# Side-chain replacements in a nanobody directed at a RelE/ParE family toxin

A phenylalanine on a β-strand stands out in the otherwise helical site considered here, where it lies among nonpolar side chains, a tyrosine and several acidic residues. The target is a bacterial RelE/ParE family toxin of a type II toxin-antitoxin system, and the binder is a nanobody (VHH) of 120 residues. All structures and binding effects are computed rather than measured, and would need testing at the bench.

Target sequence: MRERRVVFAPEAAEDLVGLYDWIAQQASPSVAMAYLERVEAFCLRLRIGSERGHLRADIRPGLRIIGFERRLTIAFVVGEDAVTILRVFAAGRNWEQSL

Starting nanobody sequence: QLQLVESGGGLVQAGGSLRLSCTASGRGFTMGWFRQGPGKEREFVARIIWVFGITYYADSVKGRFTISRDNAKNTLYLQMNSLKSEDTAVYYCAARDRSGSDNPEDYDSWGKGTRVTVSS

Residues are numbered sequentially along each chain, not by an antibody scheme. In the starting model, binder Phe29 rests against target Val17, Tyr20 and Met33, binder Val51 against Met33, Leu36, Glu37 and Glu40, and binder Phe52 against Phe8, Leu16, Leu36 and Glu40. Binder Ile49 and Ile54 meet target Val17 and Ala13, respectively. Salt bridges join binder Arg27 to target Glu37 and binder Arg69 to target Glu40, while binder Asp97 and Ser99 hydrogen-bond to target Tyr20 and Asp21, respectively. Each mutant is made from, and compared with, the best design so far, termed the current lead.

(1) Binding to the target under D97N is predicted to be preserved. Like the aspartate, binder Asn97 hydrogen-bonds through its backbone to target Tyr20 and lies against target Pro29. Neither contact calls for a negative charge, which probably explains why a neutral amide of similar shape serves about as well. The starting design remains the lead.

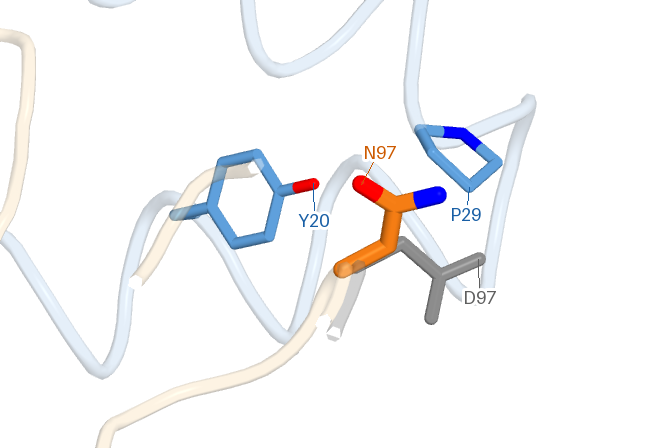
D97N beside target Tyr20 and Pro29, with the old side chain in gray, the new one in orange and target residues in blue. The close-ups each come from a single predicted structure, whose polar contacts are dashed; the discussion ignores those that don't recur across predictions.

(2) N103R, compared with the current lead, is predicted to enhance affinity greatly. Neither asparagine nor arginine at binder position 103 keeps up a contact with the target. Elsewhere, binder Ile54 gains packing against target Phe8, and the salt bridge from binder Arg69 to target Glu40 disappears. Extra positive charge might suit a site with acidic residues, but the contacts do not explain a gain of this size. N103R is carried forward.

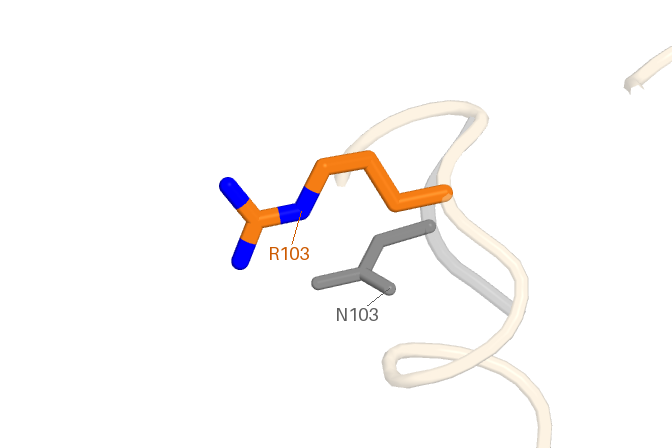
N103R, with no target residue near enough to be drawn.

(3) The computed binding outlook for S99A is strongly negative. Binder Ser99 hydrogen-bonds to target Asp21 through its backbone and its side chain. Alanine keeps the backbone bond and adds packing against target Val17, but has no hydroxyl to offer the carboxylate. That loss seems to outweigh the new nonpolar contact, even though the salt bridge from binder Arg69 to target Glu40 returns. Ser99 is retained.

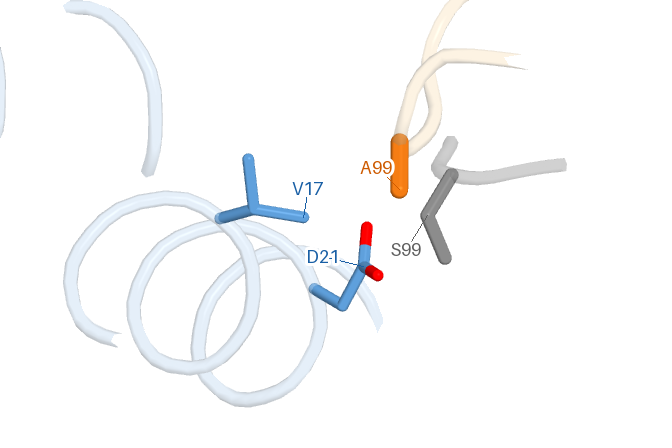
S99A with target Val17 and Asp21.

(4) For the binder in complex with the target, F52V is modelled as a strongly affinity-reducing change. The ring of binder Phe52 spans target Phe8, Leu16, Leu36 and Glu40, whereas valine reaches only Leu16. Binder Phe29 also loses target Met33, and binder Ile54 loses target Phe8. The short side chain probably leaves a largely nonpolar pocket underfilled and loosens the packing around it. The replacement is discarded.

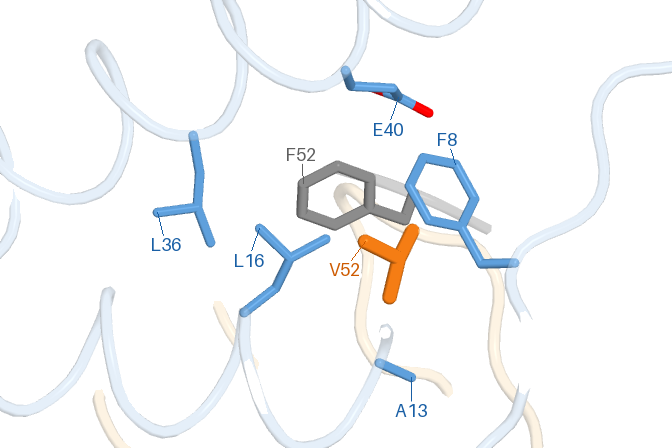
F52V among target Phe8, Ala13, Leu16, Leu36 and Glu40.

(5) Following F52D, predicted binding is sharply reduced. The mutant cannot be placed on the target with confidence, so no contacts can be assigned to binder Asp52. A plausible cause is that a carboxylate taking the place of the ring would have to shed water among target Phe8, Leu16 and Leu36, close to the like charge of Glu40. The lead is unchanged.

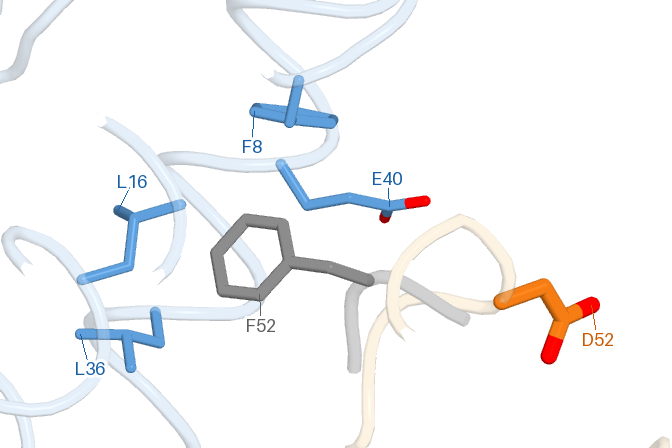
F52D laid onto the pose of the earlier design, with target Phe8, Leu16, Leu36 and Glu40.

(6) Binding under F29L is expected to be impaired. Binder Phe29 covers target Val17, Tyr20 and Met33, but leucine holds on to Tyr20 alone, and the backbone hydrogen bond from binder Asp97 to that tyrosine is lost too. Since leucine is also hydrophobic, the breadth and flat shape of the ring appear to matter on this helical surface. Phe29 stays.

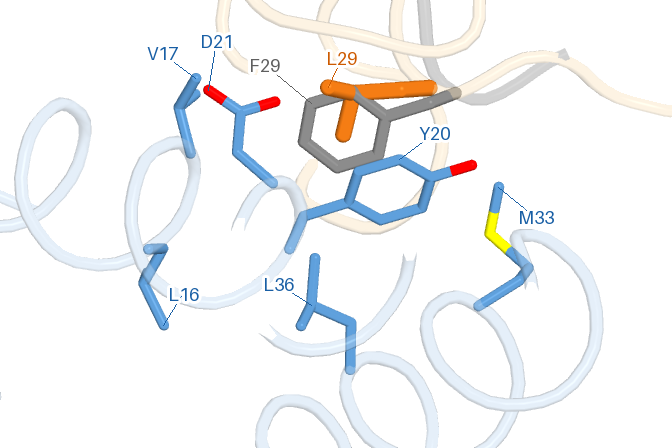
F29L with target Leu16, Val17, Tyr20, Asp21, Met33 and Leu36.

(7) I49V, compared with the current lead, is predicted to reduce affinity. In the lead, binder Ile49 only grazes target Val17, and valine, shorter by a carbon, has no lasting contact with the target. Binder Ile54 also slips away from target Phe8. Ile49 may therefore contribute mostly by supporting neighbouring binder side chains, and it is retained.

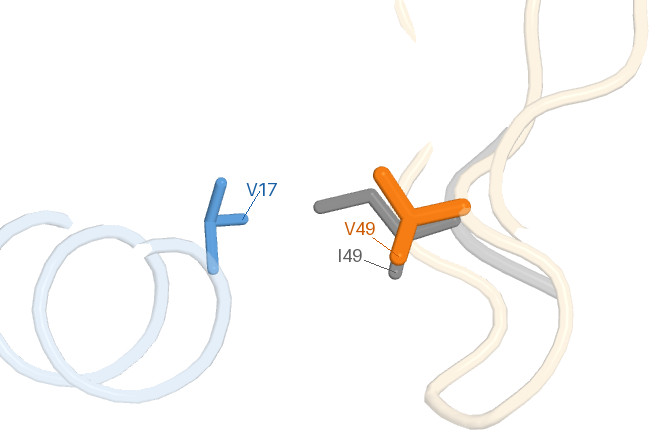
I49V next to target Val17.

(8) For I54K, the modelled binding outlook is strongly negative. Binder Ile54 sits against target Phe8 and Ala13, while lysine settles against no target residue. These nonpolar side chains offer no countercharge to an ammonium group, so the flexible lysine probably turns toward solvent and leaves the patch uncovered. The mutant is set aside.

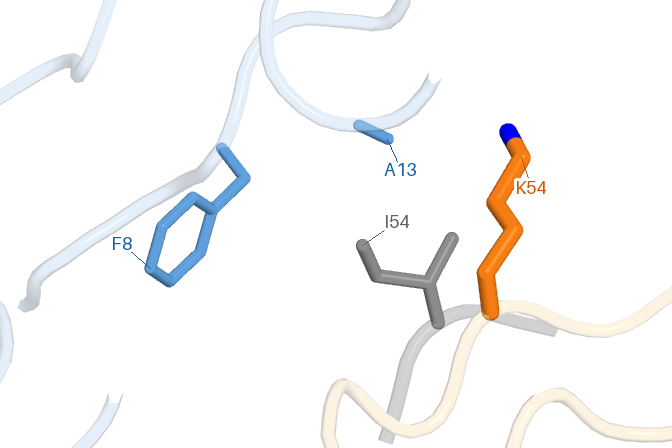
I54K with target Phe8 and Ala13.

(9) In the complex, R98G is computed to be an affinity-enhancing change. Binder Arg98 merely brushes target Tyr20 and Asp21, and glycine is similarly marginal, with a faint touch on Val17 as well. The clearer difference is next door: binder Asp97 trades its backbone hydrogen bond to target Tyr20 for a side-chain one and now packs against that residue. Removing a bulky side chain and freeing the backbone may let the loop settle more favorably. R98G joins N103R in the lead.

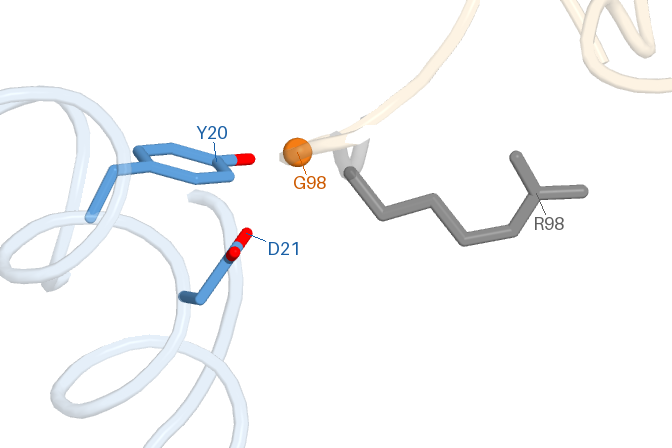
R98G near target Tyr20 and Asp21.

(10) Following F29M, binding is predicted to fall steeply. Methionine at binder position 29 keeps target Val17 and Tyr20 and exchanges Met33 for Leu36, while binder Ile49 gains packing against Val17. This modest reshuffling does not by itself account for so large a loss. A flexible chain may simply be a poor substitute for a rigid aromatic face, even when it reaches similar partners. The lead keeps Phe29.

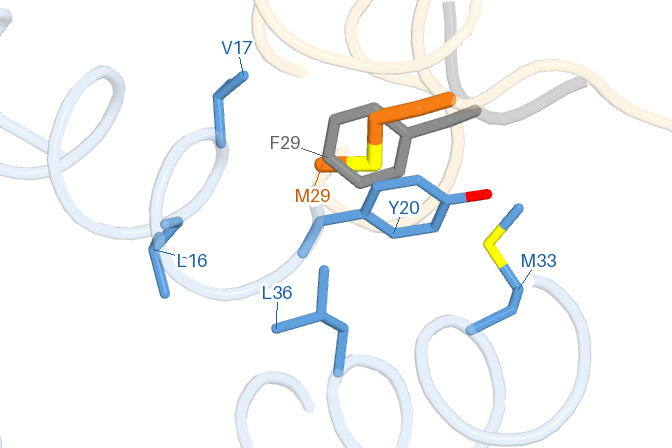
F29M among target Leu16, Val17, Tyr20, Met33 and Leu36.

(11) Modelled binding under S99Y is severely impaired. No reliable bound arrangement emerges, so the contacts of binder Tyr99 are unknown. Serine holds its hydroxyl close to the backbone, where both can engage target Asp21. Tyrosine carries its hydroxyl at the far end of a large ring and probably cannot reproduce that geometry. The replacement is not kept.

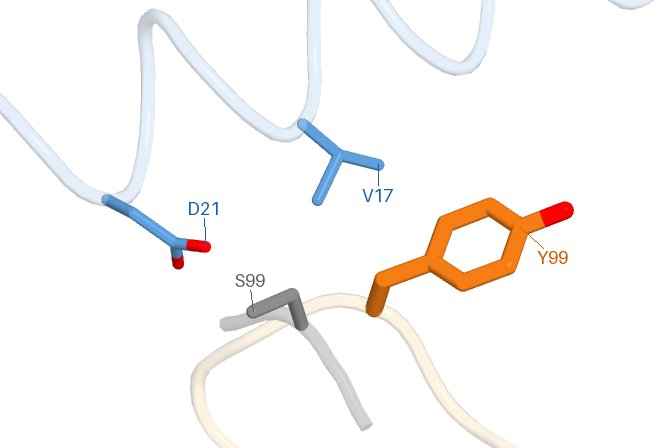
S99Y with target Val17 and Asp21.

(12) T30I, relative to the current lead, is predicted to enhance affinity. Binder Thr30 has no persistent target contact, and isoleucine only just reaches target Val17. The adjacent binder Phe29, however, extends its packing to target Leu36. The benefit may thus be largely indirect, with the larger, nonpolar neighbour helping to seat the ring. T30I is carried forward, giving a lead of T30I+R98G+N103R.

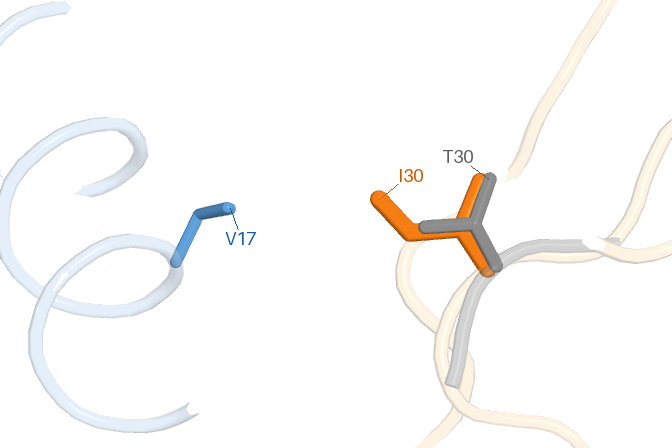
T30I next to target Val17.

(13) The predicted binding outlook for F52V, now made in this lead, is strongly negative. Binder Phe52 here contacts target Val39 in addition to Phe8, Leu16, Leu36 and Glu40, and valine retains only Leu16 and Glu40. The replacements adopted elsewhere apparently do not relieve the need for a large side chain in this pocket. The lead stands.

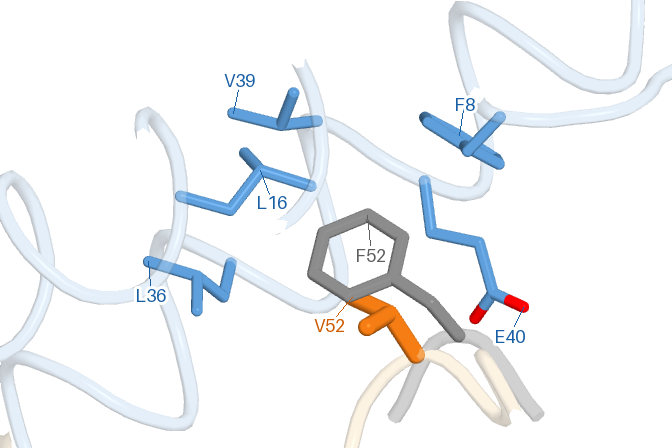
F52V among target Phe8, Leu16, Leu36, Val39 and Glu40.

(14) For the bound nanobody, F52Y is modelled as an affinity-reducing change. Binder Tyr52 preserves the ring's packing against target Phe8, Leu16, Leu36 and Glu40, and adds hydrogen bonds with the Leu36 backbone and with Glu40. It loses target Val39, however, and binder Val51 loses target Met33. The new bonds probably fail to repay the cost of stripping water from the hydroxyl and making room for it. Phe52 is retained.

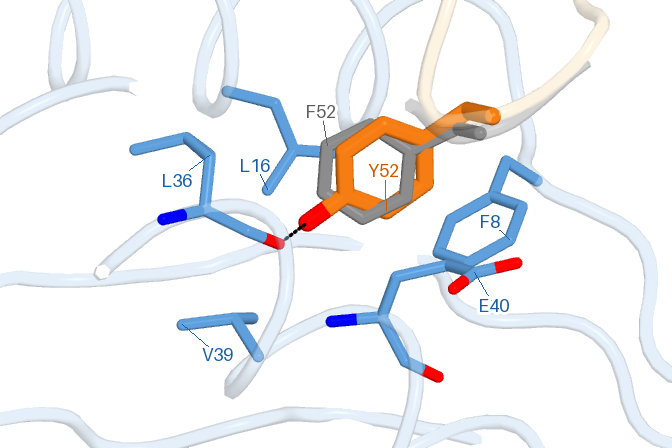
F52Y with target Phe8, Leu16, Leu36, Val39 and Glu40.

(15) Following F29N, computed binding is greatly reduced. Binder Phe29 now lies across target Val17, Tyr20, Met33 and Leu36, of which asparagine keeps only Tyr20. Binder Ile30 comes to rest more fully on Val17, but this does not make up the difference. A small polar amide seems ill suited to covering so broad a hydrophobic surface, and the mutant is dropped.

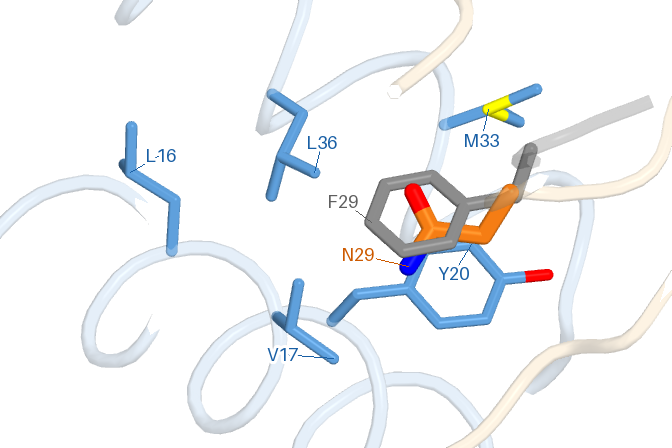
F29N among target Leu16, Val17, Tyr20, Met33 and Leu36.

(16) Binding under F52D, repeated in the current lead, is predicted to be severely impaired. As in mutant 5, the position of the nanobody on the target is too uncertain for contacts to be read. The likely reason is the same: aspartate gives up the packing of binder Phe52 and presents a negative charge to a nonpolar pocket bordered by target Glu40. The lead is unchanged.

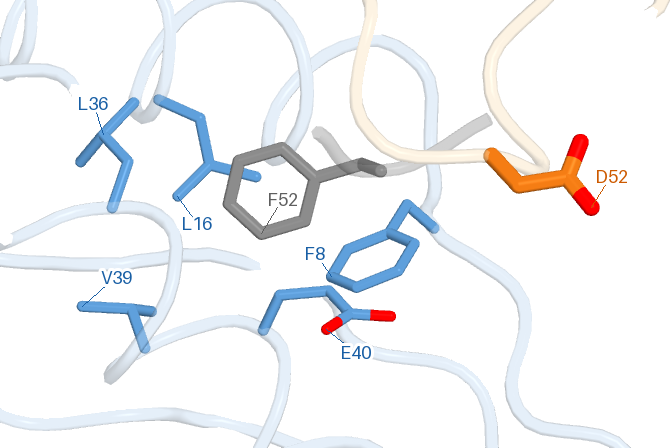
F52D laid onto the pose of the earlier design, with target Phe8, Leu16, Leu36, Val39 and Glu40.

(17) F52I, compared with the current lead, is expected to reduce affinity greatly. Binder Ile52 still meets target Phe8, Leu16 and Glu40 and picks up Ala13, but no longer reaches Leu36 or Val39. Together with the valine mutants, this suggests that hydrophobicity is not enough, because a side chain branched close to the backbone cannot span the pocket as the ring does. Phe52 stays.

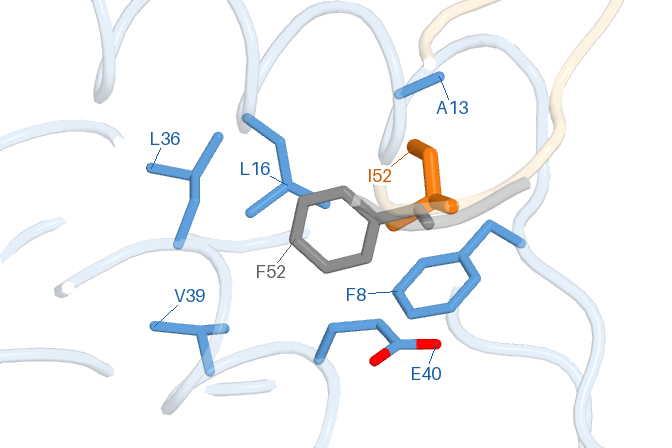
F52I with target Phe8, Ala13, Leu16, Leu36, Val39 and Glu40.

(18) For V51W, the computed binding outlook is strongly negative. Binder Val51 fits against target Met33, Leu36, Glu37 and Glu40. Tryptophan keeps all but Leu36, which binder Phe29 also loses, while binder Asp97 regains its backbone hydrogen bond to target Tyr20. The indole is probably too bulky for this position and holds the binder away from Leu36. Val51 is retained.

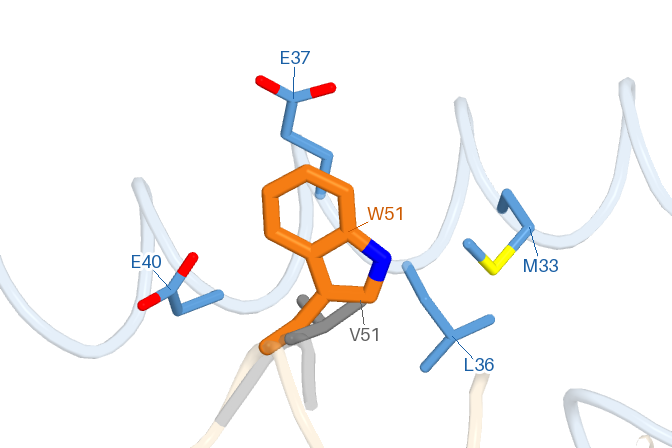
V51W beside target Met33, Leu36, Glu37 and Glu40.

(19) In the complex, I54A is predicted to be a strongly affinity-reducing change. Binder Ile54 packs against target Phe8 and Ala13, whereas alanine makes only glancing contact with Ala13. Alanine introduces no charge, so the loss of nonpolar coverage is the simplest explanation shared by this mutant and I54K. The replacement is discarded.

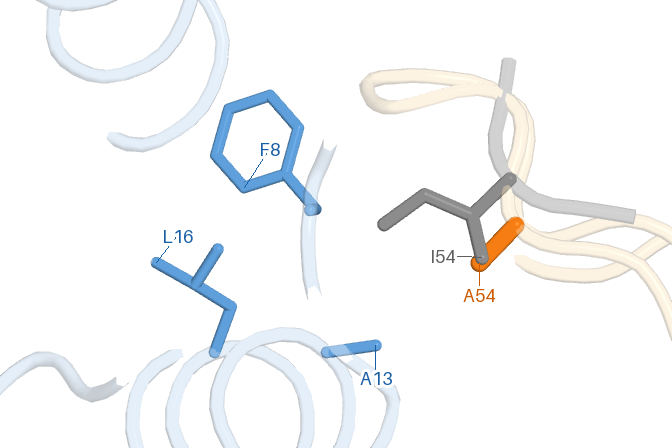
I54A with target Phe8, Ala13 and Leu16.

The best design overall is T30I+R98G+N103R. It is predicted to bind far better than the starting nanobody, and its interface is modelled with confidence.

Final nanobody sequence: QLQLVESGGGLVQAGGSLRLSCTASGRGFIMGWFRQGPGKEREFVARIIWVFGITYYADSVKGRFTISRDNAKNTLYLQMNSLKSEDTAVYYCAARDGSGSDRPEDYDSWGKGTRVTVSS

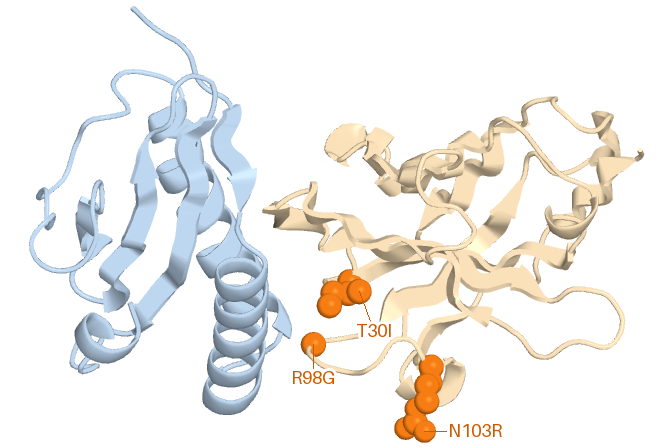
The whole final complex, with the target in pale blue, the binder in pale orange and the side chains that differ from the start as orange spheres.

The predictions favor a binder that covers the target's nonpolar surface with a pair of phenylalanines. Binder Phe52 fills the pocket formed by target Phe8, Leu16, Leu36, Val39 and Glu40, and binder Phe29 lies across target Val17, Tyr20, Met33 and Leu36. Every replacement tried at either position lowers predicted affinity, with tyrosine at 52 and leucine at 29 costing least. Around the rings, the models favor a compact valine at binder position 51, an isoleucine at 54 to cover target Phe8 and Ala13, and isoleucine over valine at 49.

Among the polar contacts, the predictions favor a small hydrogen-bond donor, binder Ser99, facing target Asp21. Binder Asp97 engages target Tyr20, although its charge appears dispensable in the starting design. Binder Arg27 keeps its salt bridge to target Glu37, but no mutant tests its contribution. The predicted gains all come from positions with little or no direct contact, namely isoleucine at 30, glycine at 98 and arginine at 103. On this evidence, the changes to avoid are shrinking the hydrophobic contact residues, putting charged or polar groups in their place, removing the hydroxyl at 99, and crowding position 51 or 99 with a large ring.